# Replacing residues in a nanobody against a chagasin-domain protein

The target was a proteinase inhibitor I42 chagasin domain-containing protein from Bacillales.

Target sequence: MQQVGLESNGQMLTLQVQKQLEILLPSNPTTGYMWVEIHKGDMKFFRLDSSDIITDGSIEQYGKGGHQRWLITSISPGQSDILFRYQQPWDDTTIDQTFQLTVVVSV

Starting nanobody, numbered sequentially along the chain: QVQLVESGGGLVQAGDSLRLSCAASGRTSRVHAMGWFRQAPGKERERVASIMLVNGTTDYADSVKGRFTISRDNAKRTLYLQMNTLKPEDTAVYYCAAFTMTYNTYWGQGTQVTVSS

Folding the sequences together gives this model.
């Protein structure tokens, strides 16, 4: 299973059908900030699933604080973008970072 | 889908205390933050207090620090706002809100709080 982080922001990644991609982004909920899913992509080509925020220090290799984790599962050939914003979820004027990834699904 | 129902509003006098409740139902497992907001007549809605559900971290608007306390009972899926030392400027409709990682915010219908001199 391929894993990517903030270093893949703005990039294009190709997956074959019936493969998975894990996205792991730093997140510190003690600041009131979290990654918000602005565009989840086109479900015809892939499914985007999110899991709980990891904040208990169980992933020390990524430093202090926590992470948000997503799983992309490819379905059929095509291309779509995802877009996440790191912000206070109640205030669109607080956008701190964006994460954009073009996901290409191929045979 | 999350449904939020506020209760506990009313008419009180300056200096009084009041406790608001917000009952959450539906698919609440995806809620990561909740908050109380208020809107006075002729004013924009403002954040009063917020809580991050993963670790309980709270934050307050300056106008209510030291007087209001946000808390949550996870077993009852209920969010509270304890309002002490109420002032006439606290008069507003108070709304409960729930935030998921998706770009959808869930709002209650609000409960009126009126503080007379």

All structures and binding effects here came from computation rather than measurement.

1. The first candidate changed the nanobody's alanine 33 to glycine (CDR1) and threonine 100 to arginine (CDR3). Ala33 had grazed the target's Pro89 and Trp90, and Thr100 its Met34. The predicted grip was far looser than the starting design's. No reliable pose emerged, leaving the cause unclear.

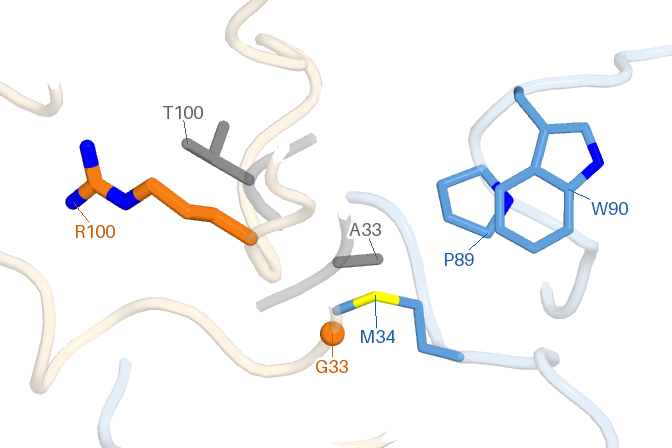
Alanine 33 to glycine and threonine 100 to arginine near Met34, Pro89 and Trp90, with old side chains gray, new ones orange and target residues blue. In every panel, a dashed line is a polar contact in that particular model; the text goes by what most predictions agree on, which may be fewer bonds.

2. Histidine 32 to lysine (CDR1) accompanied asparagine 55 to phenylalanine (CDR2). His32 had rested on the target's Met34, while Asn55 brushed its Pro29 and Thr30. The pair was predicted to make a far more potent binder and became the baseline. Lys32 added a salt bridge to target Asp52, and Phe55 covered target Pro29, Thr30, Thr55, Ile59 and Glu60. Either charge pairing or extra buried surface could have helped.

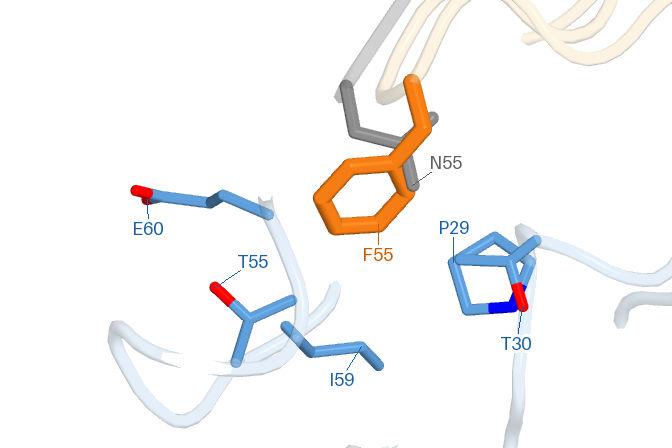
Asparagine 55 to phenylalanine beside target Pro29, Thr30, Thr55, Ile59 and Glu60.

3. In CDR3 came tyrosine 103 to asparagine and asparagine 104 to aspartate. Tyr103 had contacted the target's Ile38 and hydrogen-bonded to its Glu37 backbone and Asp92, whereas Asn104 had no steady partner. With both in place, computed binding was weaker than the baseline's. Asn103 lay against target Val36 and Ile38 without those hydrogen bonds, Asp104 found no partner, and Lys32 lost its salt bridge, all plausible costs.

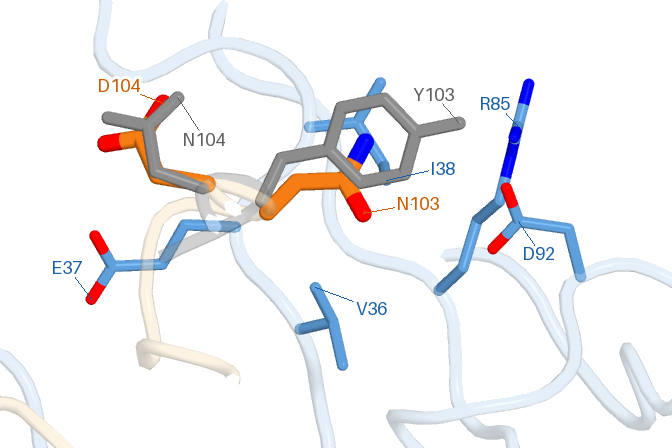
Tyrosine 103 to asparagine and asparagine 104 to aspartate near target Val36, Glu37, Ile38 and Asp92.

4. This candidate combined serine 50 to arginine and isoleucine 51 to threonine (CDR2) with methionine 101 to threonine (CDR3). Ser50 had hydrogen-bonded to the target's Trp90, which Ile51 grazed. Met101 had touched target Met34, Ser50 and Trp70 and paired backbones with Glu37. Set against the baseline, modelled binding was far inferior. There was no dependable pose; arginine may have crowded Trp90, or threonine lacked methionine's reach.

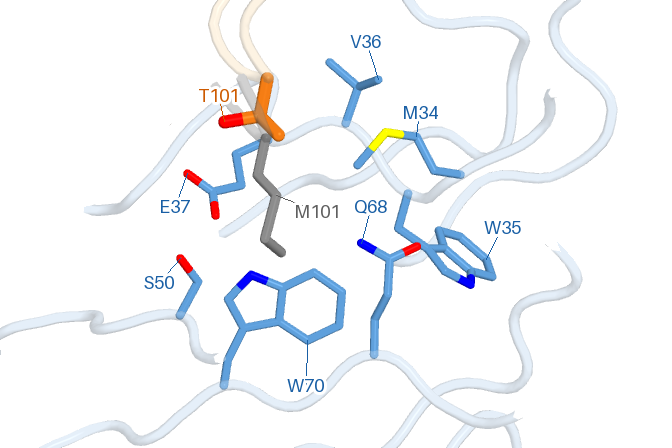
Methionine 101 to threonine near target Met34, Glu37, Ser50 and Trp70.

5. Phenylalanine 99 to leucine joined tyrosine 103 to arginine, both in CDR3. Phe99 had leaned on the target's Pro89 and Trp90, and Tyr103 on its Glu37, Ile38 and Asp92. The predicted effect was a large reduction in binding. The complex could not be placed confidently, though removing two aromatic rings probably sacrificed packing.

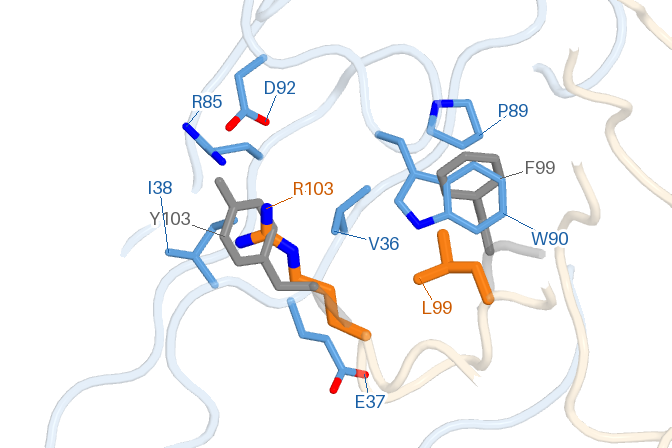
Phenylalanine 99 to leucine and tyrosine 103 to arginine near target Ile38, Pro89, Trp90 and Asp92.

6. Aspartate 59 to asparagine (CDR2) was paired with phenylalanine 99 to tyrosine. Asp59 had only skimmed the target's Trp90, against which Phe99 sat. The modelled grip was much looser than before. The pose shifted: Tyr99 left target Pro89 and hydrogen-bonded to the Glu37 backbone, while the nanobody's Ala33, Arg47 and Met52 came off Trp90. That rearrangement probably outweighed the new bond.

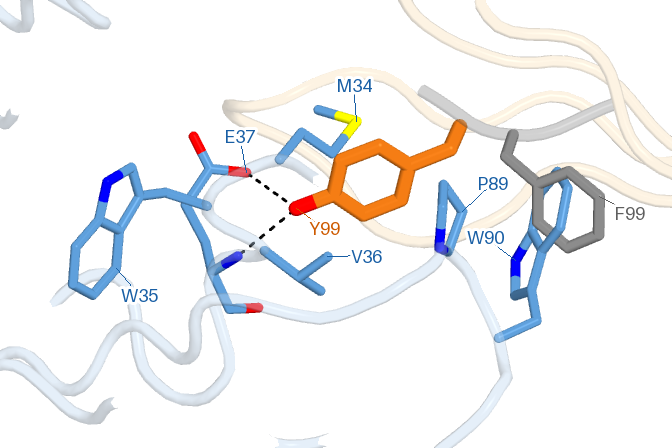
Phenylalanine 99 to tyrosine among target Met34, Val36, Glu37, Pro89 and Trp90.

7. Next came valine 54 to histidine (CDR2) and phenylalanine 99 to isoleucine. Val54 had brushed the target's Pro29, and Phe99 had met its Pro89 and Trp90. These replacements were expected to leave the binder far less potent. No trustworthy pose resulted; branched isoleucine may have substituted poorly for a flat ring.

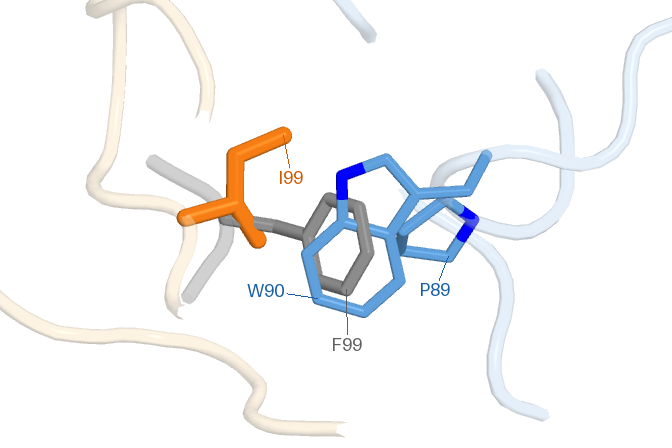
Phenylalanine 99 to isoleucine beside target Pro89 and Trp90.

8. This candidate carried alanine 33 to isoleucine, tyrosine 103 to asparagine and asparagine 104 to aspartate. Ala33 had touched the target's Trp90, Tyr103 its Glu37, Ile38 and Asp92, and Asn104 nothing steadily. Predicted binding was stronger, and all three entered the baseline. Ile33 reached target Gly32, Met34, Pro89 and Trp90, and Asp104 formed a salt bridge with target Lys40, while Lys32 traded target Asp52 for Ile53. The other two replacements had lost ground in candidate 3, so Ile33 made the difference, probably by filling hydrophobic space.

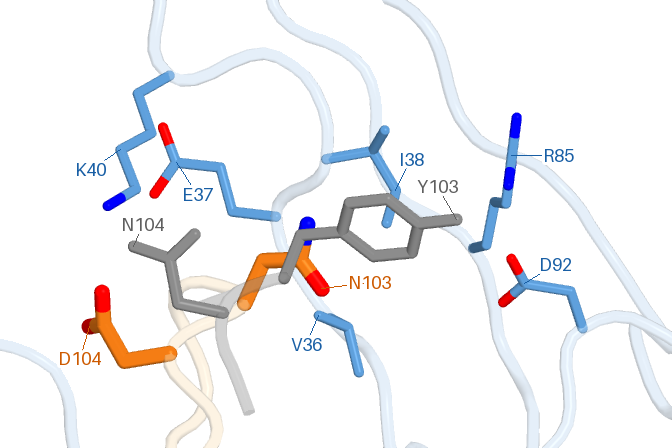
Tyrosine 103 to asparagine and asparagine 104 to aspartate near target Val36, Glu37, Lys40 and Asp92.

9. Phenylalanine 99 to tyrosine was combined with asparagine 103 to proline. Phe99 had contacted the target's Pro89 and Trp90, and Asn103 its Val36. Compared with the baseline, computed binding was greatly inferior. Both new residues kept those partners, but Lys32 and Val54 left target Ile53, and Thr57 lost its hydrogen bond to target Pro29. The harm may have been indirect.

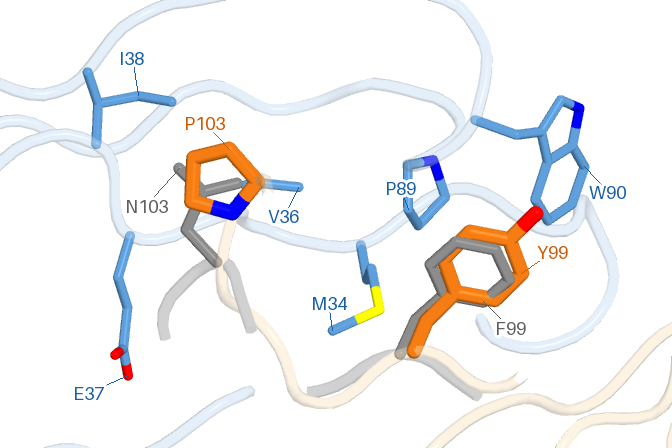
Phenylalanine 99 to tyrosine and asparagine 103 to proline near target Val36, Pro89 and Trp90.

10. The replacements were serine 50 to arginine, aspartate 59 to leucine and aspartate 104 to leucine. The old residues had respectively touched the target's Trp90, grazed its Thr31 and paired with its Lys40. The computed effect was a steep reduction in binding. With no reliable pose, crowding by arginine and the missing negative charge remained only suspects.

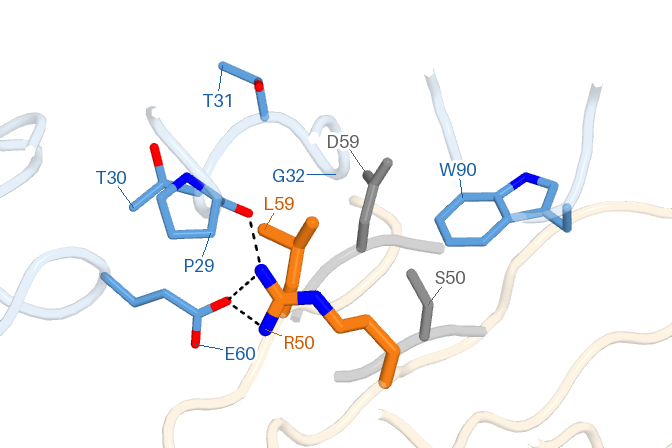
Serine 50 to arginine and aspartate 59 to leucine near target Thr31, Gly32 and Trp90.

11. Threonine 57 to leucine (CDR2) accompanied phenylalanine 99 to methionine. Thr57 had hydrogen-bonded to the backbone of the target's Pro29, and Phe99 had rested on its Pro89 and Trp90. The predicted grip loosened sharply. No convincing pose appeared, but leucine lacks threonine's hydroxyl and methionine has no ring, so either might have mattered.

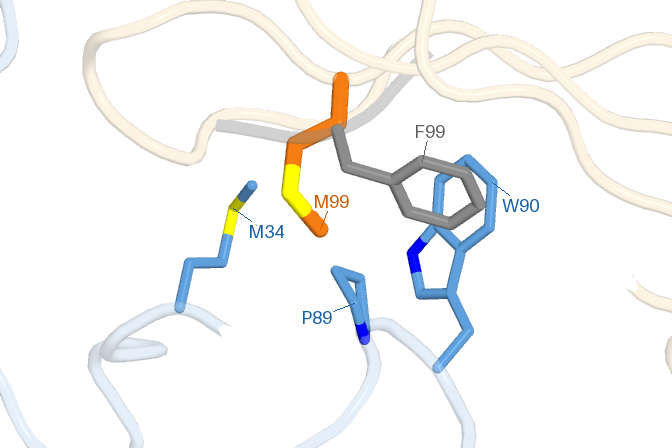
Phenylalanine 99 to methionine beside target Met34, Pro89 and Trp90.

12. In CDR3, methionine 101 to isoleucine joined threonine 102 to serine. Met101 had reached the target's Ser51, Asp52, Gln68 and Trp70, and Thr102's backbone had bonded to its Lys40. The pair was predicted to render the binder less potent. Ile101 kept the backbone pairing with target Glu37 and still touched Trp70, but Ser102 bonded to Glu37 instead of Lys40, and Asp104 lost its salt bridge. Releasing Lys40 may have been costly.

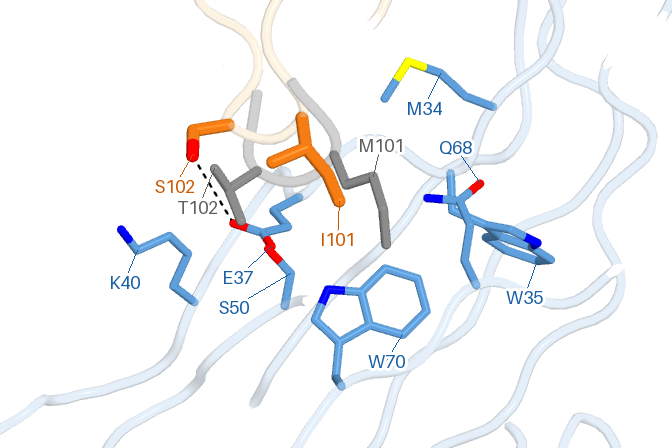
Methionine 101 to isoleucine and threonine 102 to serine near target Met34, Glu37, Lys40 and Trp70.

13. This candidate introduced threonine 57 to lysine, threonine 102 to leucine and asparagine 103 to serine. The threonines had hydrogen-bonded to the target's Pro29 and Lys40 respectively, and Asn103 had touched its Val36. With these in place, expected binding was far weaker. The pose was too uncertain to explain why.

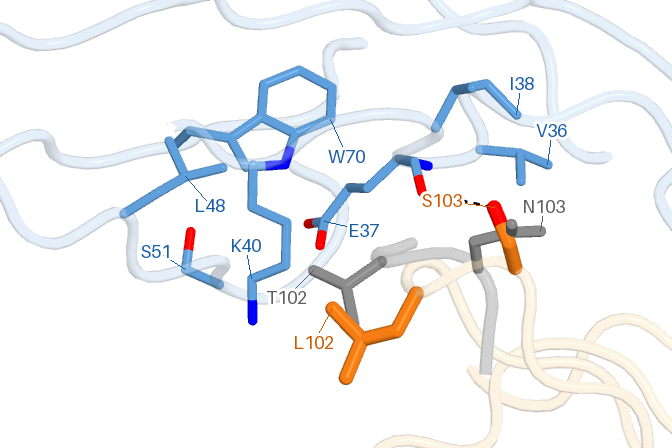
Threonine 102 to leucine and asparagine 103 to serine near target Val36, Glu37 and Lys40.

14. Lysine 32 to histidine was paired with aspartate 104 to threonine. Lys32 had lain against the target's Met34 and Ile53, and Asp104 had paired with its Lys40. Against the baseline, modelled binding proved far inferior. His32 kept both partners and added target Asp52, but neither Thr104 nor Thr102 held Lys40, the likelier source of the loss.

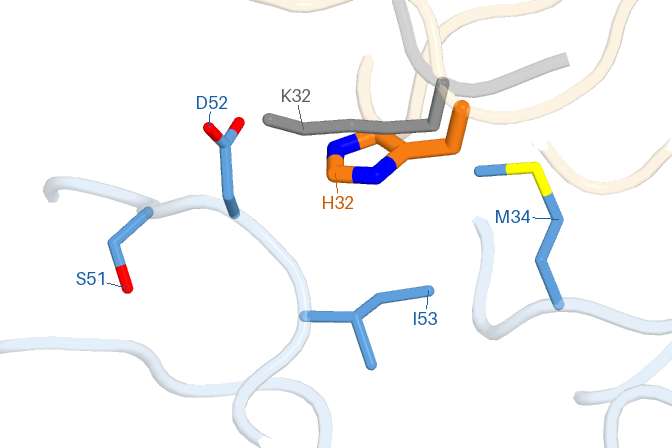
Lysine 32 to histidine beside target Met34, Asp52 and Ile53.

15. Threonine 57 to leucine came with threonine 100 to aspartate. Thr57 had bonded to the target's Pro29 backbone, while Thr100 skimmed its Met34 and Val36. The predicted effect was a large drop in binding. Leu57 touched target Thr30 and Ile59 without that bond, and Lys32 and Val54 slipped off target Ile53. Asp100's charge may also have suited nonpolar Met34 poorly.

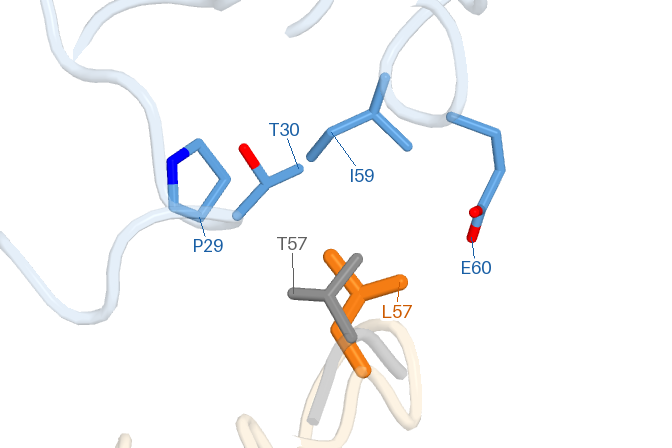
Threonine 57 to leucine near target Pro29, Thr30 and Ile59.

16. In CDR2, methionine 52 to asparagine accompanied phenylalanine 55 to valine. Both had contacted the target's Pro29, and Phe55 also its Ile53 and Thr55. The computed grip was tighter than before, making this the baseline. Val55 retained only Pro29, Asn52 barely reached the target, and Lys32 gained a hydrogen bond to the target's Ser51 backbone. Smaller side chains perhaps let the loops settle, though the contacts did not fully explain the gain.

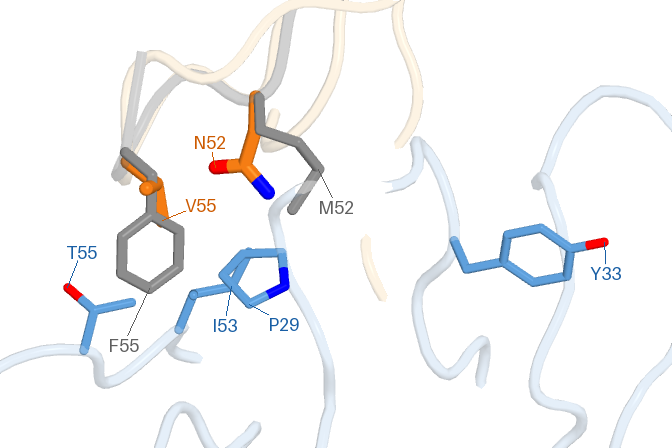
Methionine 52 to asparagine and phenylalanine 55 to valine near target Pro29, Ile53 and Thr55.

17. Threonine 102 to asparagine joined aspartate 104 to leucine. Both old residues had held the target's Lys40, through a backbone hydrogen bond and a salt bridge respectively. The binder was expected to be less potent than the baseline. Both links vanished, and the nanobody's Arg30 sat near the like-charged Lys40. Lys32 regained its salt bridge to target Asp52, apparently too little to compensate.

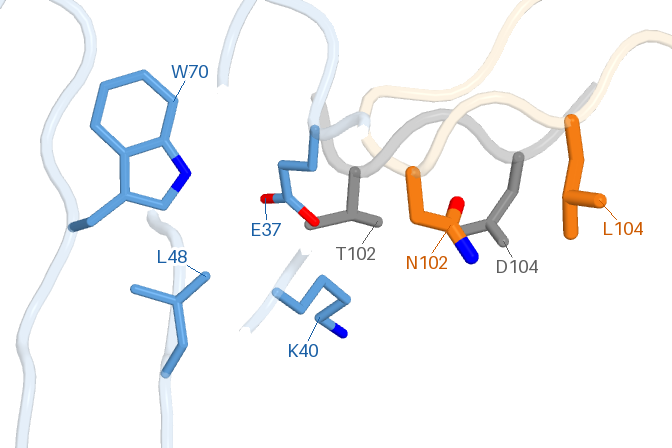
Threonine 102 to asparagine and aspartate 104 to leucine near target Glu37 and Lys40.

18. Aspartate 59 to glutamate was combined with phenylalanine 99 to proline. Asp59 had grazed the target's Thr31 and Gln88, and Phe99 had covered its Pro89 and Trp90. With both in place, predicted binding was much weaker. No credible pose formed; proline removed the aromatic ring and may have distorted CDR3.

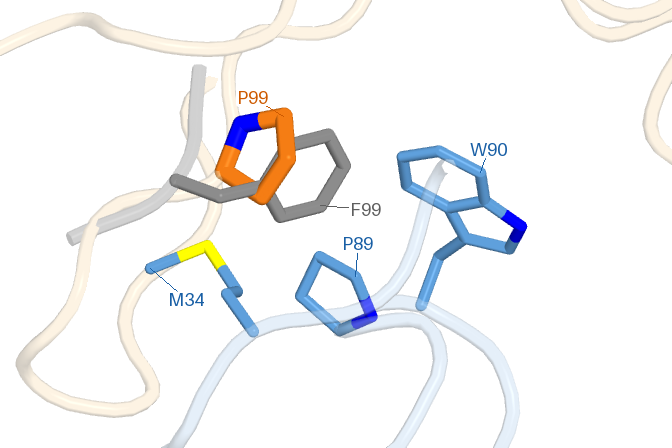
Phenylalanine 99 to proline beside target Met34, Pro89 and Trp90.

19. This candidate made two CDR2 replacements, serine 50 to glycine and valine 54 to alanine. Ser50 had touched the target's Trp90, and Val54 its Ile53. Set against the baseline, computed binding was far inferior. Gly50 had no steady contact, while Ala54 still met Ile53. Trimming both side chains probably left gaps.

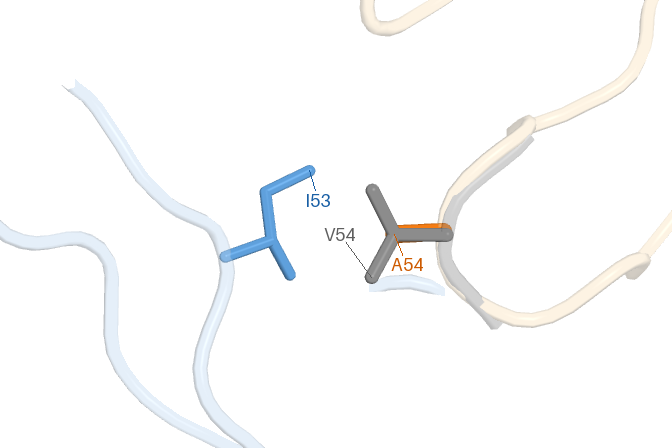
Valine 54 to alanine beside target Ile53.

Candidate 16 was the best overall, with a confidently modelled interface and far stronger predicted binding than the start. It carried Lys32, Ile33, Asn52, Val55, Asn103 and Asp104.

Final sequence: QVQLVESGGGLVQAGDSLRLSCAASGRTSRVKIMGWFRQAPGKERERVASINLVVGTTDYADSVKGRFTISRDNAKRTLYLQMNTLKPEDTAVYYCAAFTMTNDTYWGQGTQVTVSS

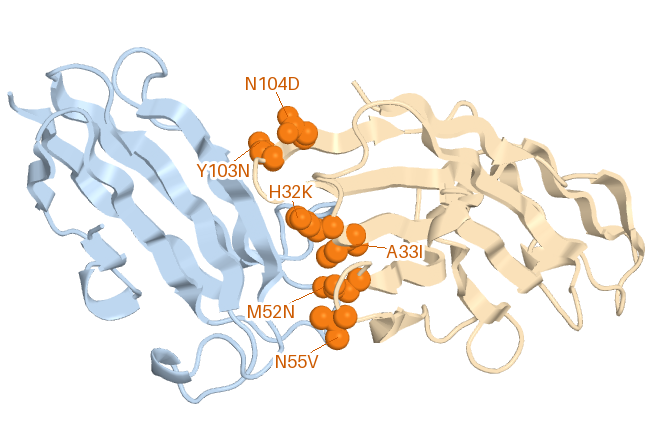
The final complex, with the target pale blue, the nanobody pale orange and side chains differing from the start as orange spheres.

The predictions favored close nonpolar packing around the target's Met34, Pro89 and Trp90, supplied by the nanobody's Ile33 and Phe99, with small Ser50 and framework Phe37 and Arg47 also against Trp90. They favored long Met101 reaching target Trp70 and pairing backbones with Glu37, and Thr102 and acidic Asp104 holding target Lys40. Lys32 and Val54 covered target Ile53, while compact Val55 and hydrogen-bonding Thr57 met target Pro29.

The predictions argued against replacing Phe99, even with tyrosine, against arginine or glycine at position 50, and against giving up Thr57's hydroxyl or Asp104's charge. Each of those replacements came with others, so the preferences remain inferences.